# Mutating a nanobody against a Chitinophaga thioredoxin domain-containing protein

The target is a thioredoxin domain-containing protein from Chitinophaga, or possibly one domain of it: MRRWMFLLMCLPSLLKAQTNTNTNTNTPPYKQYSIISPAPLTLYDGHTFSKNDLPRNKPVIVFLFSVECDHCAHMTEEIIKNIGQFKNATLLMVTPFKLDRMKAWYDEYHIGNYPNIIMAAEPTRQIVYYYDLKNFPGVYIYDKKHKLVADYEGTVKLETLLKHL

The starting binder is a nanobody (VHH) of 114 residues: QVQLVESGGGLVQAEGSLRLSCLVSGDISDYFLMGWYRQAPGKQREFVARIIKSSIPSYADSVRGRFTISKDNSKKTLYLQMGSLQPEDTAVYYCRLFDDGDYWGQGTQVTVSS

This is the structural model for those sequences.
């Protein structure tokens, strides 16, 4: 048994052959197209929302969050405490969790009080694959022409978000 | 300067109905968000209902199924039809328009008696 495991470890060329795919074909869609995800989103009341429904001529911060993520909760709290500093941007907050889980988060943070925050669910996970998200939260910043200007994964300081606005 | 004037508030008995109106001094077809908020004495102002991008309605859970938001672009008016009113709906109701600016009306009192 132990001798077979050493023989398997001596076949790194098979792993290299599998990893020798053209890296240009593996570029995540969000970097390839530099546009906000086209995935249809579900709002609190079950209505569909898409990137074409966003305010034009304003920067967009796409915030992909998990309802089970402490870093996502802390960032949400910091954004809300400082919501006046985001007045010139739209915050598009999306979770790949089911609508009822998103509703609980929406109610906890009183999201309806903040007109520049749009919160939605995308349970099919198309948006997770579009951004190739590895670690929550994902943050993707678009200028007022809705072209990608920055991307982050994991905890991001408020000051870092604000410098792009 | 955009001006918003609410009307239609008043005293109504429980299980009654009211229609609030918000007359806007300008065109309302261009706003990203049009909505209603309310504030009961000693409480924070809370979201009631909104229309996003001229056509997508959204409601607070406490009013869903009882209240209906709508608008009439030709009359420059946002509406809130309130049905099955309860004493807990007693508040000052505010109209809001949001896009490049953030505009509030002065509010209209709704009082629901048991």
């Amino acid at each position: 048994m132990r001798r077979w495991m050493f023989l398997l470890m001596c076949l790194p060329s098979l792993l290299k052959a599998q990893t020798n795919t053209n890296t240009n074909t593996n570029t995540p869609p969000y970097k390839q197209y530099s546009i906000i995800s086209p995935a249809p989103l579900t709002l609190y009341d079950g209505h569909t929302f898409s990137k074409n429904d966003l305010p034009r001529n304003k920067p967009v911060i796409v915030f992909l969050f998990s309802v089970e993520c402490d870093h996502c909760a802390h960032m949400t709290e910091e954004i809300i405490k400082n919501i006046g500093q985001f007045k010139n941007a739209t915050l598009l907050m999306v979770t790949p969790f089911k609508l009822d889980r998103m509703k609980a988060w929406y109610d906890e943070y009183h999201i309806g009080n903040y007109p520049n925050i749009i919160m939605a669910a995308e349970p099919t996970r198309q948006i997770v694959y579009y951004y190739d998200l590895k670690n929550f939260p994902g943050v993707y910043i678009y200028d007022k022409k809705h072209k990608l200007v920055a991307d982050y994964e994991g905890t991001v300081k408020l000051e870092t978000l604000l410098k792009h606005l | 300067q955009v001006q918003l004037v609410e009307s239609g508030g008043g005293l109504v008995q429980a299980e009654g109905s009211l229609r609030l109106s918000c007359l806007v001094s300008g065109d309302i077809s261009d706003y990203f968000l049009m909505g209603w908020y309310r504030q009961a004495p000693g409480k924070q102002r809370e979201f009631v209902a909104r229309i996003i991008k001229s056509s997508i309605p959204s409601y607070a859970d406490s009013v869903r199924g009882r209240f209906t938001i709508s608008k009439d672009n030709s009359k420059k008016t946002l509406y809130l039809q309130m049905g099955s009113l309860q004493p807990e709906d007693t508040a000052v109701y505010y109209c809001r328009l949001f896009d490049d600016g953030d505009y509030w009306g002065q509010g209209t009192q709704v009082t629901v008696s048991s």

The site combines a hydrophobic patch around target Phe49, Pro55 and Ile118 with a stretch running from Gly112 to Asn116. The target also offers polar partners, including Asp45, His47, Asp53 and Lys58. The nanobody meets this surface with its binding loops (CDR1, CDR2 and CDR3) and part of its framework.

Numbering is sequential along each chain and follows no antibody scheme. All structures and binding effects here come from computation, and none has been measured.

## Trial 1: Ile52Lys

Q: Binder Ile52, in CDR2, grazes target Leu43, Phe49 and Ile118. What does Ile52Lys do?

A: It is predicted to impair binding severely. The variant cannot be placed reliably on the target. A likely reason is the cost of burying a charge beside hydrophobic side chains.

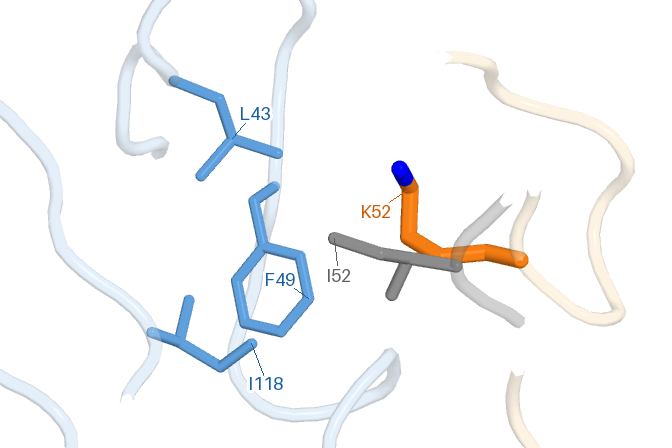
Ile52Lys laid onto the earlier pose, with the old side chain gray, the new one orange, and target Leu43, Phe49 and Ile118 blue. Here and below, any dashes link polar atoms that lie close in one sampled model; only those that persist from model to model count as bonds in the text.

## Trial 2: Phe98Tyr

Q: In CDR3, Phe98 rests against target Pro115 and Asn116. How does adding a hydroxyl through Phe98Tyr play out?

A: The modelled interface improves, and this variant becomes the current lead. Tyrosine keeps the ring's packing and adds a hydrogen bond to target Lys58, which probably explains the gain.

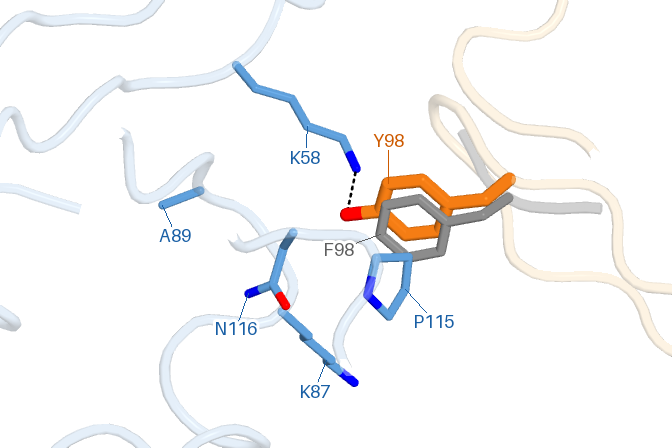
Phe98Tyr with target Lys58, Lys87, Pro115 and Asn116.

## Trial 3: Phe32Gly

Q: Phe32 of CDR1 nestles against target Phe49, Leu54, Pro55 and Ile118. What follows from Phe32Gly?

A: The mutation is expected to reduce affinity sharply, and no dependable binding pose emerges. Removing the side chain probably leaves the hydrophobic patch uncovered and may also loosen the loop.

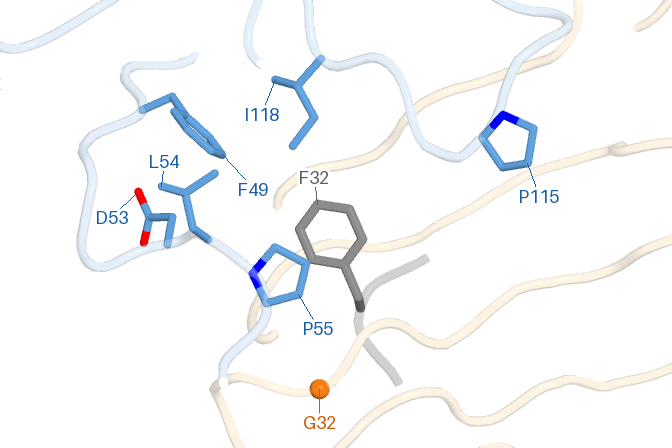
Phe32Gly beside target Phe49, Leu54, Pro55 and Ile118.

## Trial 4: Pro57Thr

Q: Pro57 in CDR2 leans on target His47. What is the effect of Pro57Thr?

A: Predicted binding is essentially unchanged, so the current lead keeps proline. Threonine hydrogen-bonds to target His47 through backbone and side chain, but these bonds may only offset the lost packing and the bonds to water they replace.

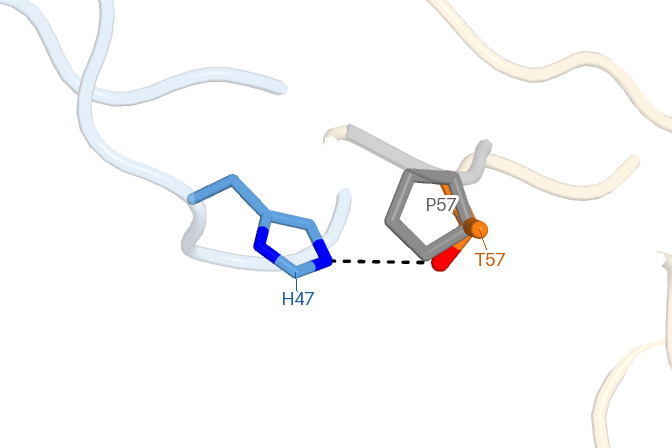
Pro57Thr next to target His47.

## Trial 5: Asp100Phe

Q: Asp100 in CDR3 makes only glancing contact with target Lys58. How does Asp100Phe fare?

A: It is predicted to destabilize the complex greatly, leaving no trustworthy pose. So light a contact hardly explains this. Aspartate may attract the lysine from a distance, or a bulky ring may distort CDR3.

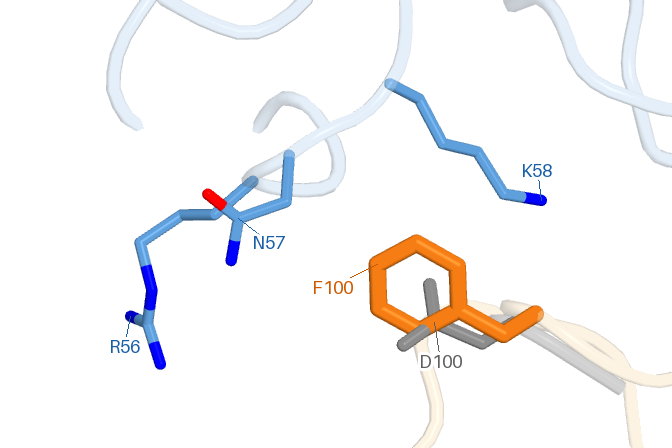
Asp100Phe near target Arg56, Asn57 and Lys58.

## Trial 6: Ile52Pro/Arg96Ala

Q: In the current lead, CDR2's Ile52 touches target Phe49, and CDR3's Arg96 lies against target Pro115. What happens with Ile52Pro/Arg96Ala?

A: The modelled interface deteriorates badly, and the binder's placement becomes uncertain. Proline could strain the CDR2 backbone, while alanine removes most of a long side chain. Their effects cannot be separated here.

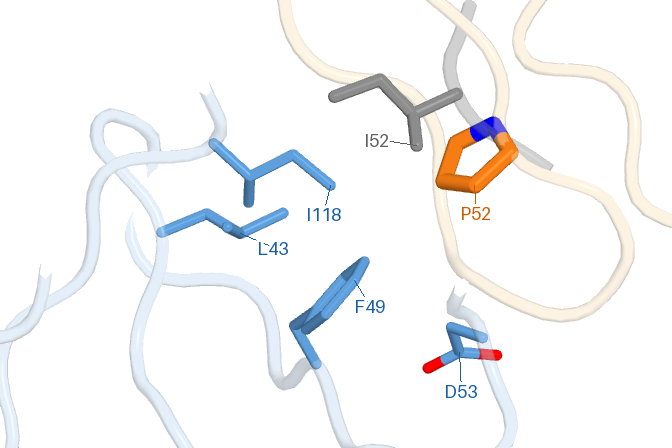
Ile52Pro with target Leu43, Phe49, Asp53 and Ile118.

## Trial 7: Phe32Met

Q: Phe32Met puts a flexible hydrophobic chain where the CDR1 ring meets the patch around target Phe49 and Pro55. What is the result?

A: A large drop in affinity is expected. No convincing pose is found, which suggests that hydrophobicity alone is insufficient and that the flat, rigid ring matters.

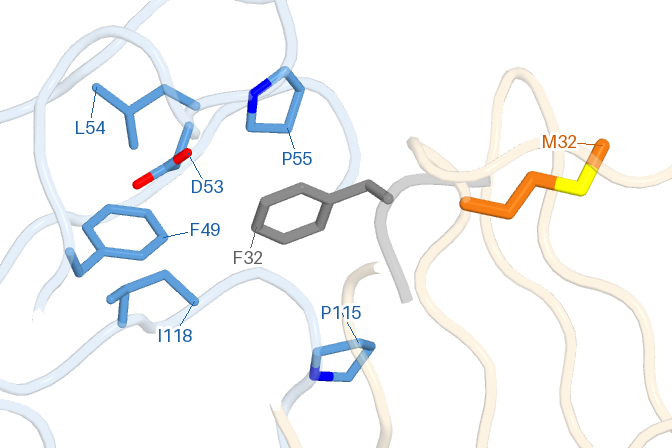
Phe32Met laid onto the earlier pose, with target Phe49, Leu54, Pro55 and Ile118.

## Trial 8: Ile56Pro

Q: Ile56 in CDR2 sits against target His47. What does Ile56Pro bring?

A: It is predicted to impair binding heavily, with no reliable bound arrangement. A proline directly before binder Pro57 may force the loop into a shape that no longer fits.

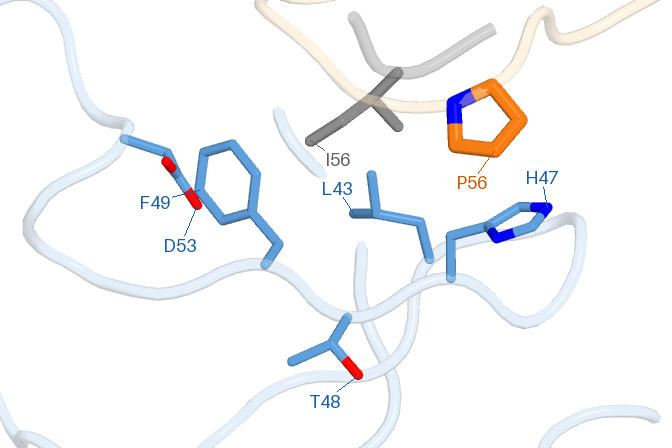
Ile56Pro alongside target His47, Thr48 and Phe49.

## Trial 9: Asp99Val

Q: Asp99 in CDR3 forms a backbone hydrogen bond to target Lys58. How does the complex respond to Asp99Val?

A: Strong destabilization is predicted, and the pose is unresolved. Valine could in principle make the same backbone bond, so the cause may be the lost negative charge or an altered CDR3 turn.

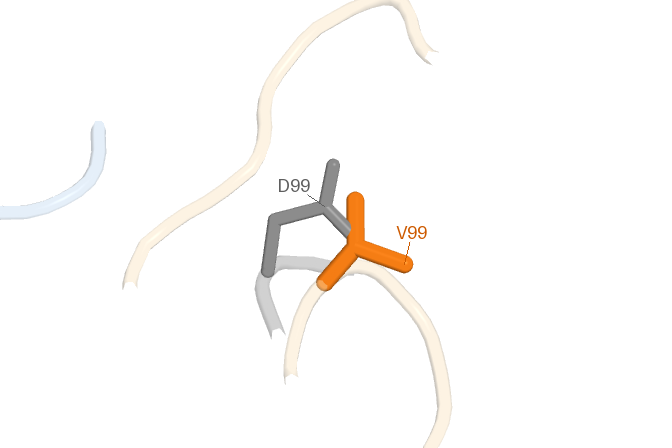
Asp99Val, with no target residue close enough to be drawn.

## Trial 10: Arg50Asn

Q: Arg50 in CDR2 skims target Tyr106, Ile111, Gly112, Tyr114, Pro115 and Ile117. What comes of Arg50Asn?

A: Expected affinity stays about level, and the current lead retains arginine. Asparagine makes no lasting target contact. Binder Ser54 gains a hydrogen bond to target Asp53, while binder Phe32 and Lys53 lose their packing against target Phe49 and Asp53, respectively. These changes may roughly cancel.

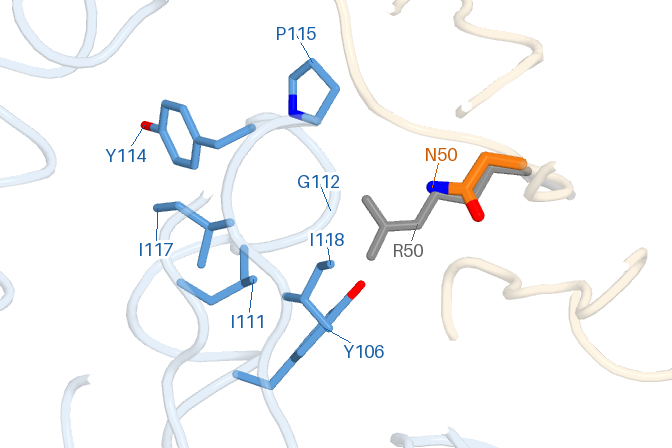
Arg50Asn facing target Tyr106, Gly112, Pro115 and Ile117.

## Trial 11: Phe32Tyr/Tyr98Met

Q: Binder Phe32 covers the hydrophobic patch, while binder Tyr98 contacts target Lys58, Pro115 and Asn116. What does Phe32Tyr/Tyr98Met do?

A: The modelled interface deteriorates sharply. The binder shifts, its Tyr32 finds no steady partner, and its Met98 only brushes target Lys58. New contacts, including a salt bridge from binder Lys53 to target Asp53, apparently fail to compensate. A hydroxyl at the hydrophobic patch, the missing CDR3 ring, or both could be responsible.

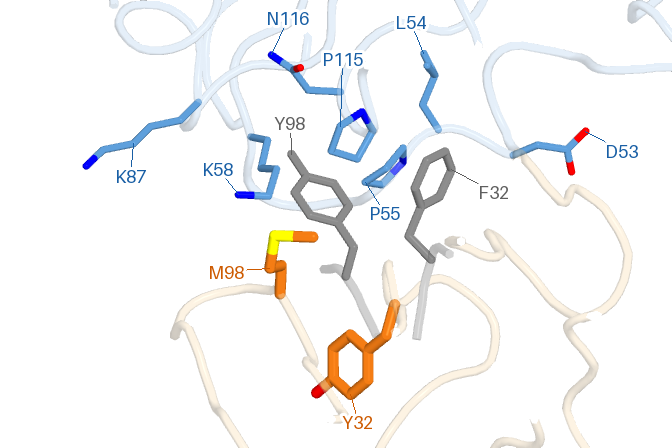
Phe32Tyr/Tyr98Met with target Leu54, Pro55, Lys58, Pro115 and Asn116.

## Trial 12: Asp99Asn

Q: Asp99Asn gives a neutral side chain of similar size to the CDR3 residue whose backbone bonds to target Lys58. How does it fare?

A: It is expected to reduce affinity. That backbone bond survives, but hydrogen bonds from binder Tyr59 to target Asp45 and from binder Tyr98 to target Lys58 disappear. Together with the larger loss for valine, this suggests that both charge and shape matter here.

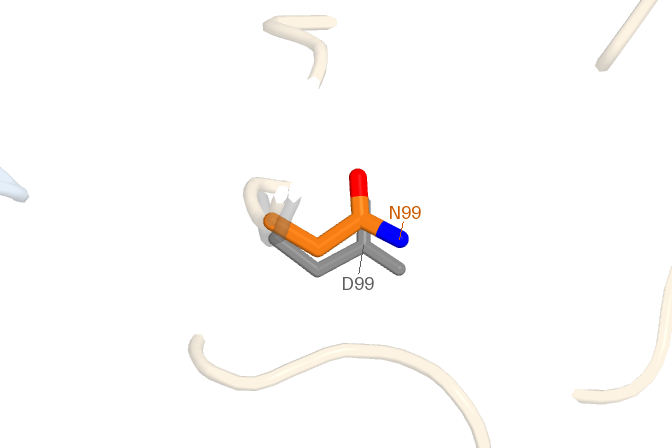
Asp99Asn, with no target residue near enough to appear.

## Trial 13: Leu33Glu/Tyr98His

Q: Leu33 in CDR1 and Tyr98 in CDR3 both rest on target Pro115, and the tyrosine also reaches target Lys58 and Asn116. What follows from Leu33Glu/Tyr98His?

A: The pair is predicted to impair binding greatly. In a shifted pose, binder Glu33 holds no steady contact, His98 merely grazes target Lys58, and binder Phe32 leaves target Phe49 and Ile118. Placing more polar groups around the target's proline may be costly, though neither mutation can be blamed alone.

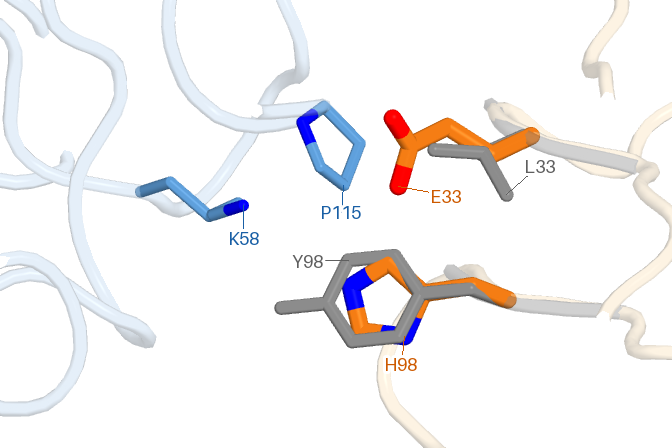
Leu33Glu/Tyr98His with target Lys58 and Pro115, the old binder laid onto the new pose.

## Trial 14: Phe32Leu

Q: Phe32Leu swaps the CDR1 ring on target Phe49, Leu54, Pro55 and Ile118 for a branched hydrophobic side chain. What happens?

A: Predicted affinity falls steeply, and no pose can be assigned with confidence. As with glycine and methionine, the likely problem is the loss of a broad aromatic face.

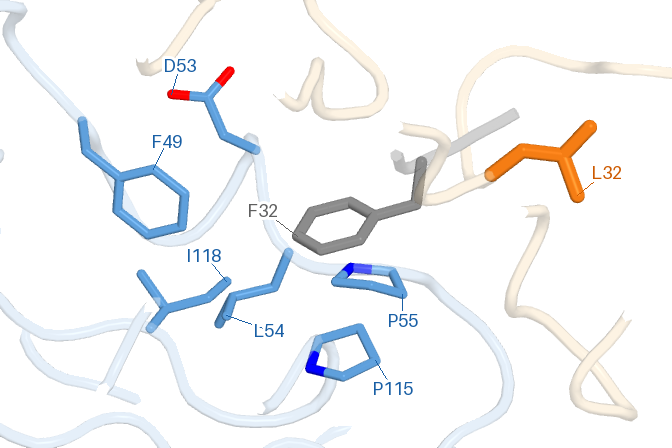
Phe32Leu beside target Phe49, Leu54, Pro55 and Ile118.

## Trial 15: Leu33Ser

Q: Leu33 in CDR1 lies against target Pro115. What is the effect of Leu33Ser?

A: It is predicted to stabilize the complex and joins Phe98Tyr in the current lead. Serine touches target Pro115 only lightly, while binder Tyr98 gains a hydrogen bond to the backbone of target Lys87. A small, uncharged residue may give the tyrosine room to settle.

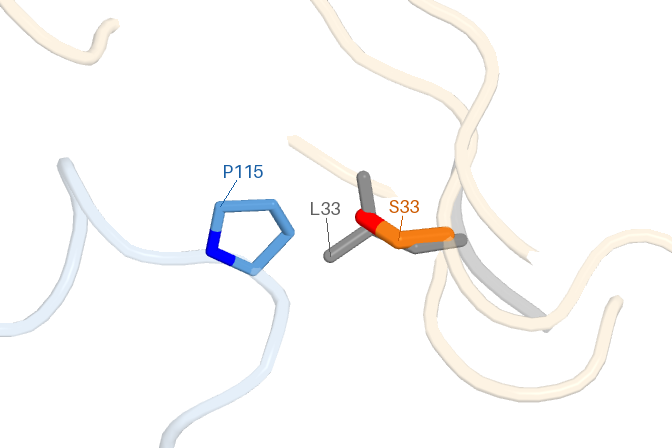
Leu33Ser next to target Pro115.

## Trial 16: Lys53Gly/Ser58Glu

Q: In CDR2, Lys53 contacts target Asp53 and sits near target Arg56, while Ser58 brushes target Asp45 and Tyr106. What does Lys53Gly/Ser58Glu bring?

A: The pair is expected to enhance affinity, and both mutations enter the current lead. Binder Glu58 lies against target Tyr44 and Tyr106 and hydrogen-bonds to the latter, while binder Gly53 just skims target Asp53 and Pro55.

Elsewhere, binder Arg50 gains hydrogen bonds to the backbone of target Pro115 and Ile117, and binder Phe32 reaches target Asn116. Framework residues Tyr37 and Phe47 lose contact with target Asn113. The benefit could come from glutamate's new contacts, from relieving repulsion between lysine and arginine, or from both.

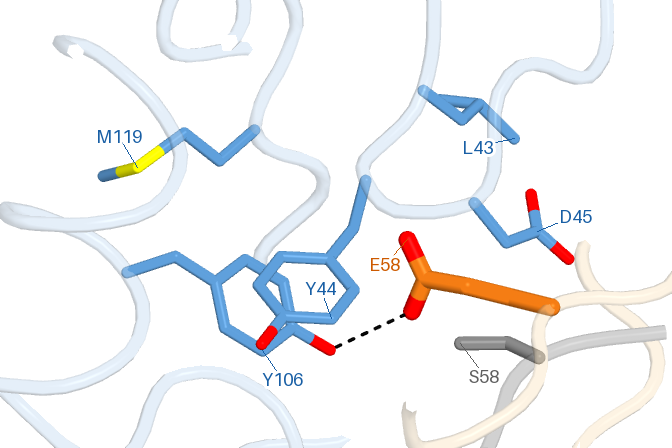
Ser58Glu with target Tyr44, Asp45 and Tyr106.

## The final design: Leu33Ser/Lys53Gly/Ser58Glu/Phe98Tyr

The best design overall has this sequence: QVQLVESGGGLVQAEGSLRLSCLVSGDISDYFSMGWYRQAPGKQREFVARIIGSSIPEYADSVRGRFTISKDNSKKTLYLQMGSLQPEDTAVYYCRLYDDGDYWGQGTQVTVSS

It is predicted to bind far better than the starting nanobody, and its interface is modelled with confidence.

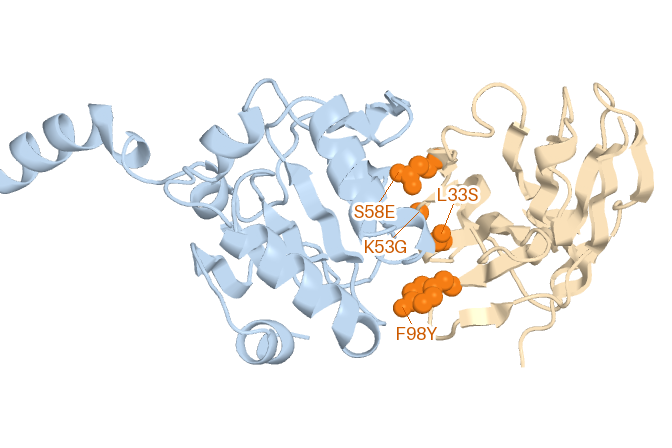
The final complex, with the target pale blue, the binder pale orange and side chains that differ from the start as orange spheres.

## What this target wants from a binder

The predictions favor aromatic anchors. Binder Phe32 ends up against target Pro55, Thr90 and Asn116, and glycine, methionine and leucine are all poor substitutes. At binder position 98, tyrosine is preferred, with its ring on target Pro115 and Asn116 and a hydrogen bond to the backbone of target Lys87. A small serine at binder position 33 suits this arrangement.

They also favor acidic residues in CDR3, where Asp99 and Asp100 form salt bridges with target Lys58 in the final model. In CDR2, hydrophobic Ile52 and Ile56 cover target Phe49, while Gly53 and Glu58 are favored as a pair. Backbone hydrogen bonds from binder Pro57 and Tyr59 to target His47 and Asp45 support that side, as does a salt bridge from framework Asp61 to target Lys103.

The predictions argue against putting lysine at binder position 52, introducing proline at 56, removing the acids at 99 or 100, or giving up the ring at 32. Extra hydrogen bonds alone need not improve predicted binding, and they look most useful when the existing packing is kept.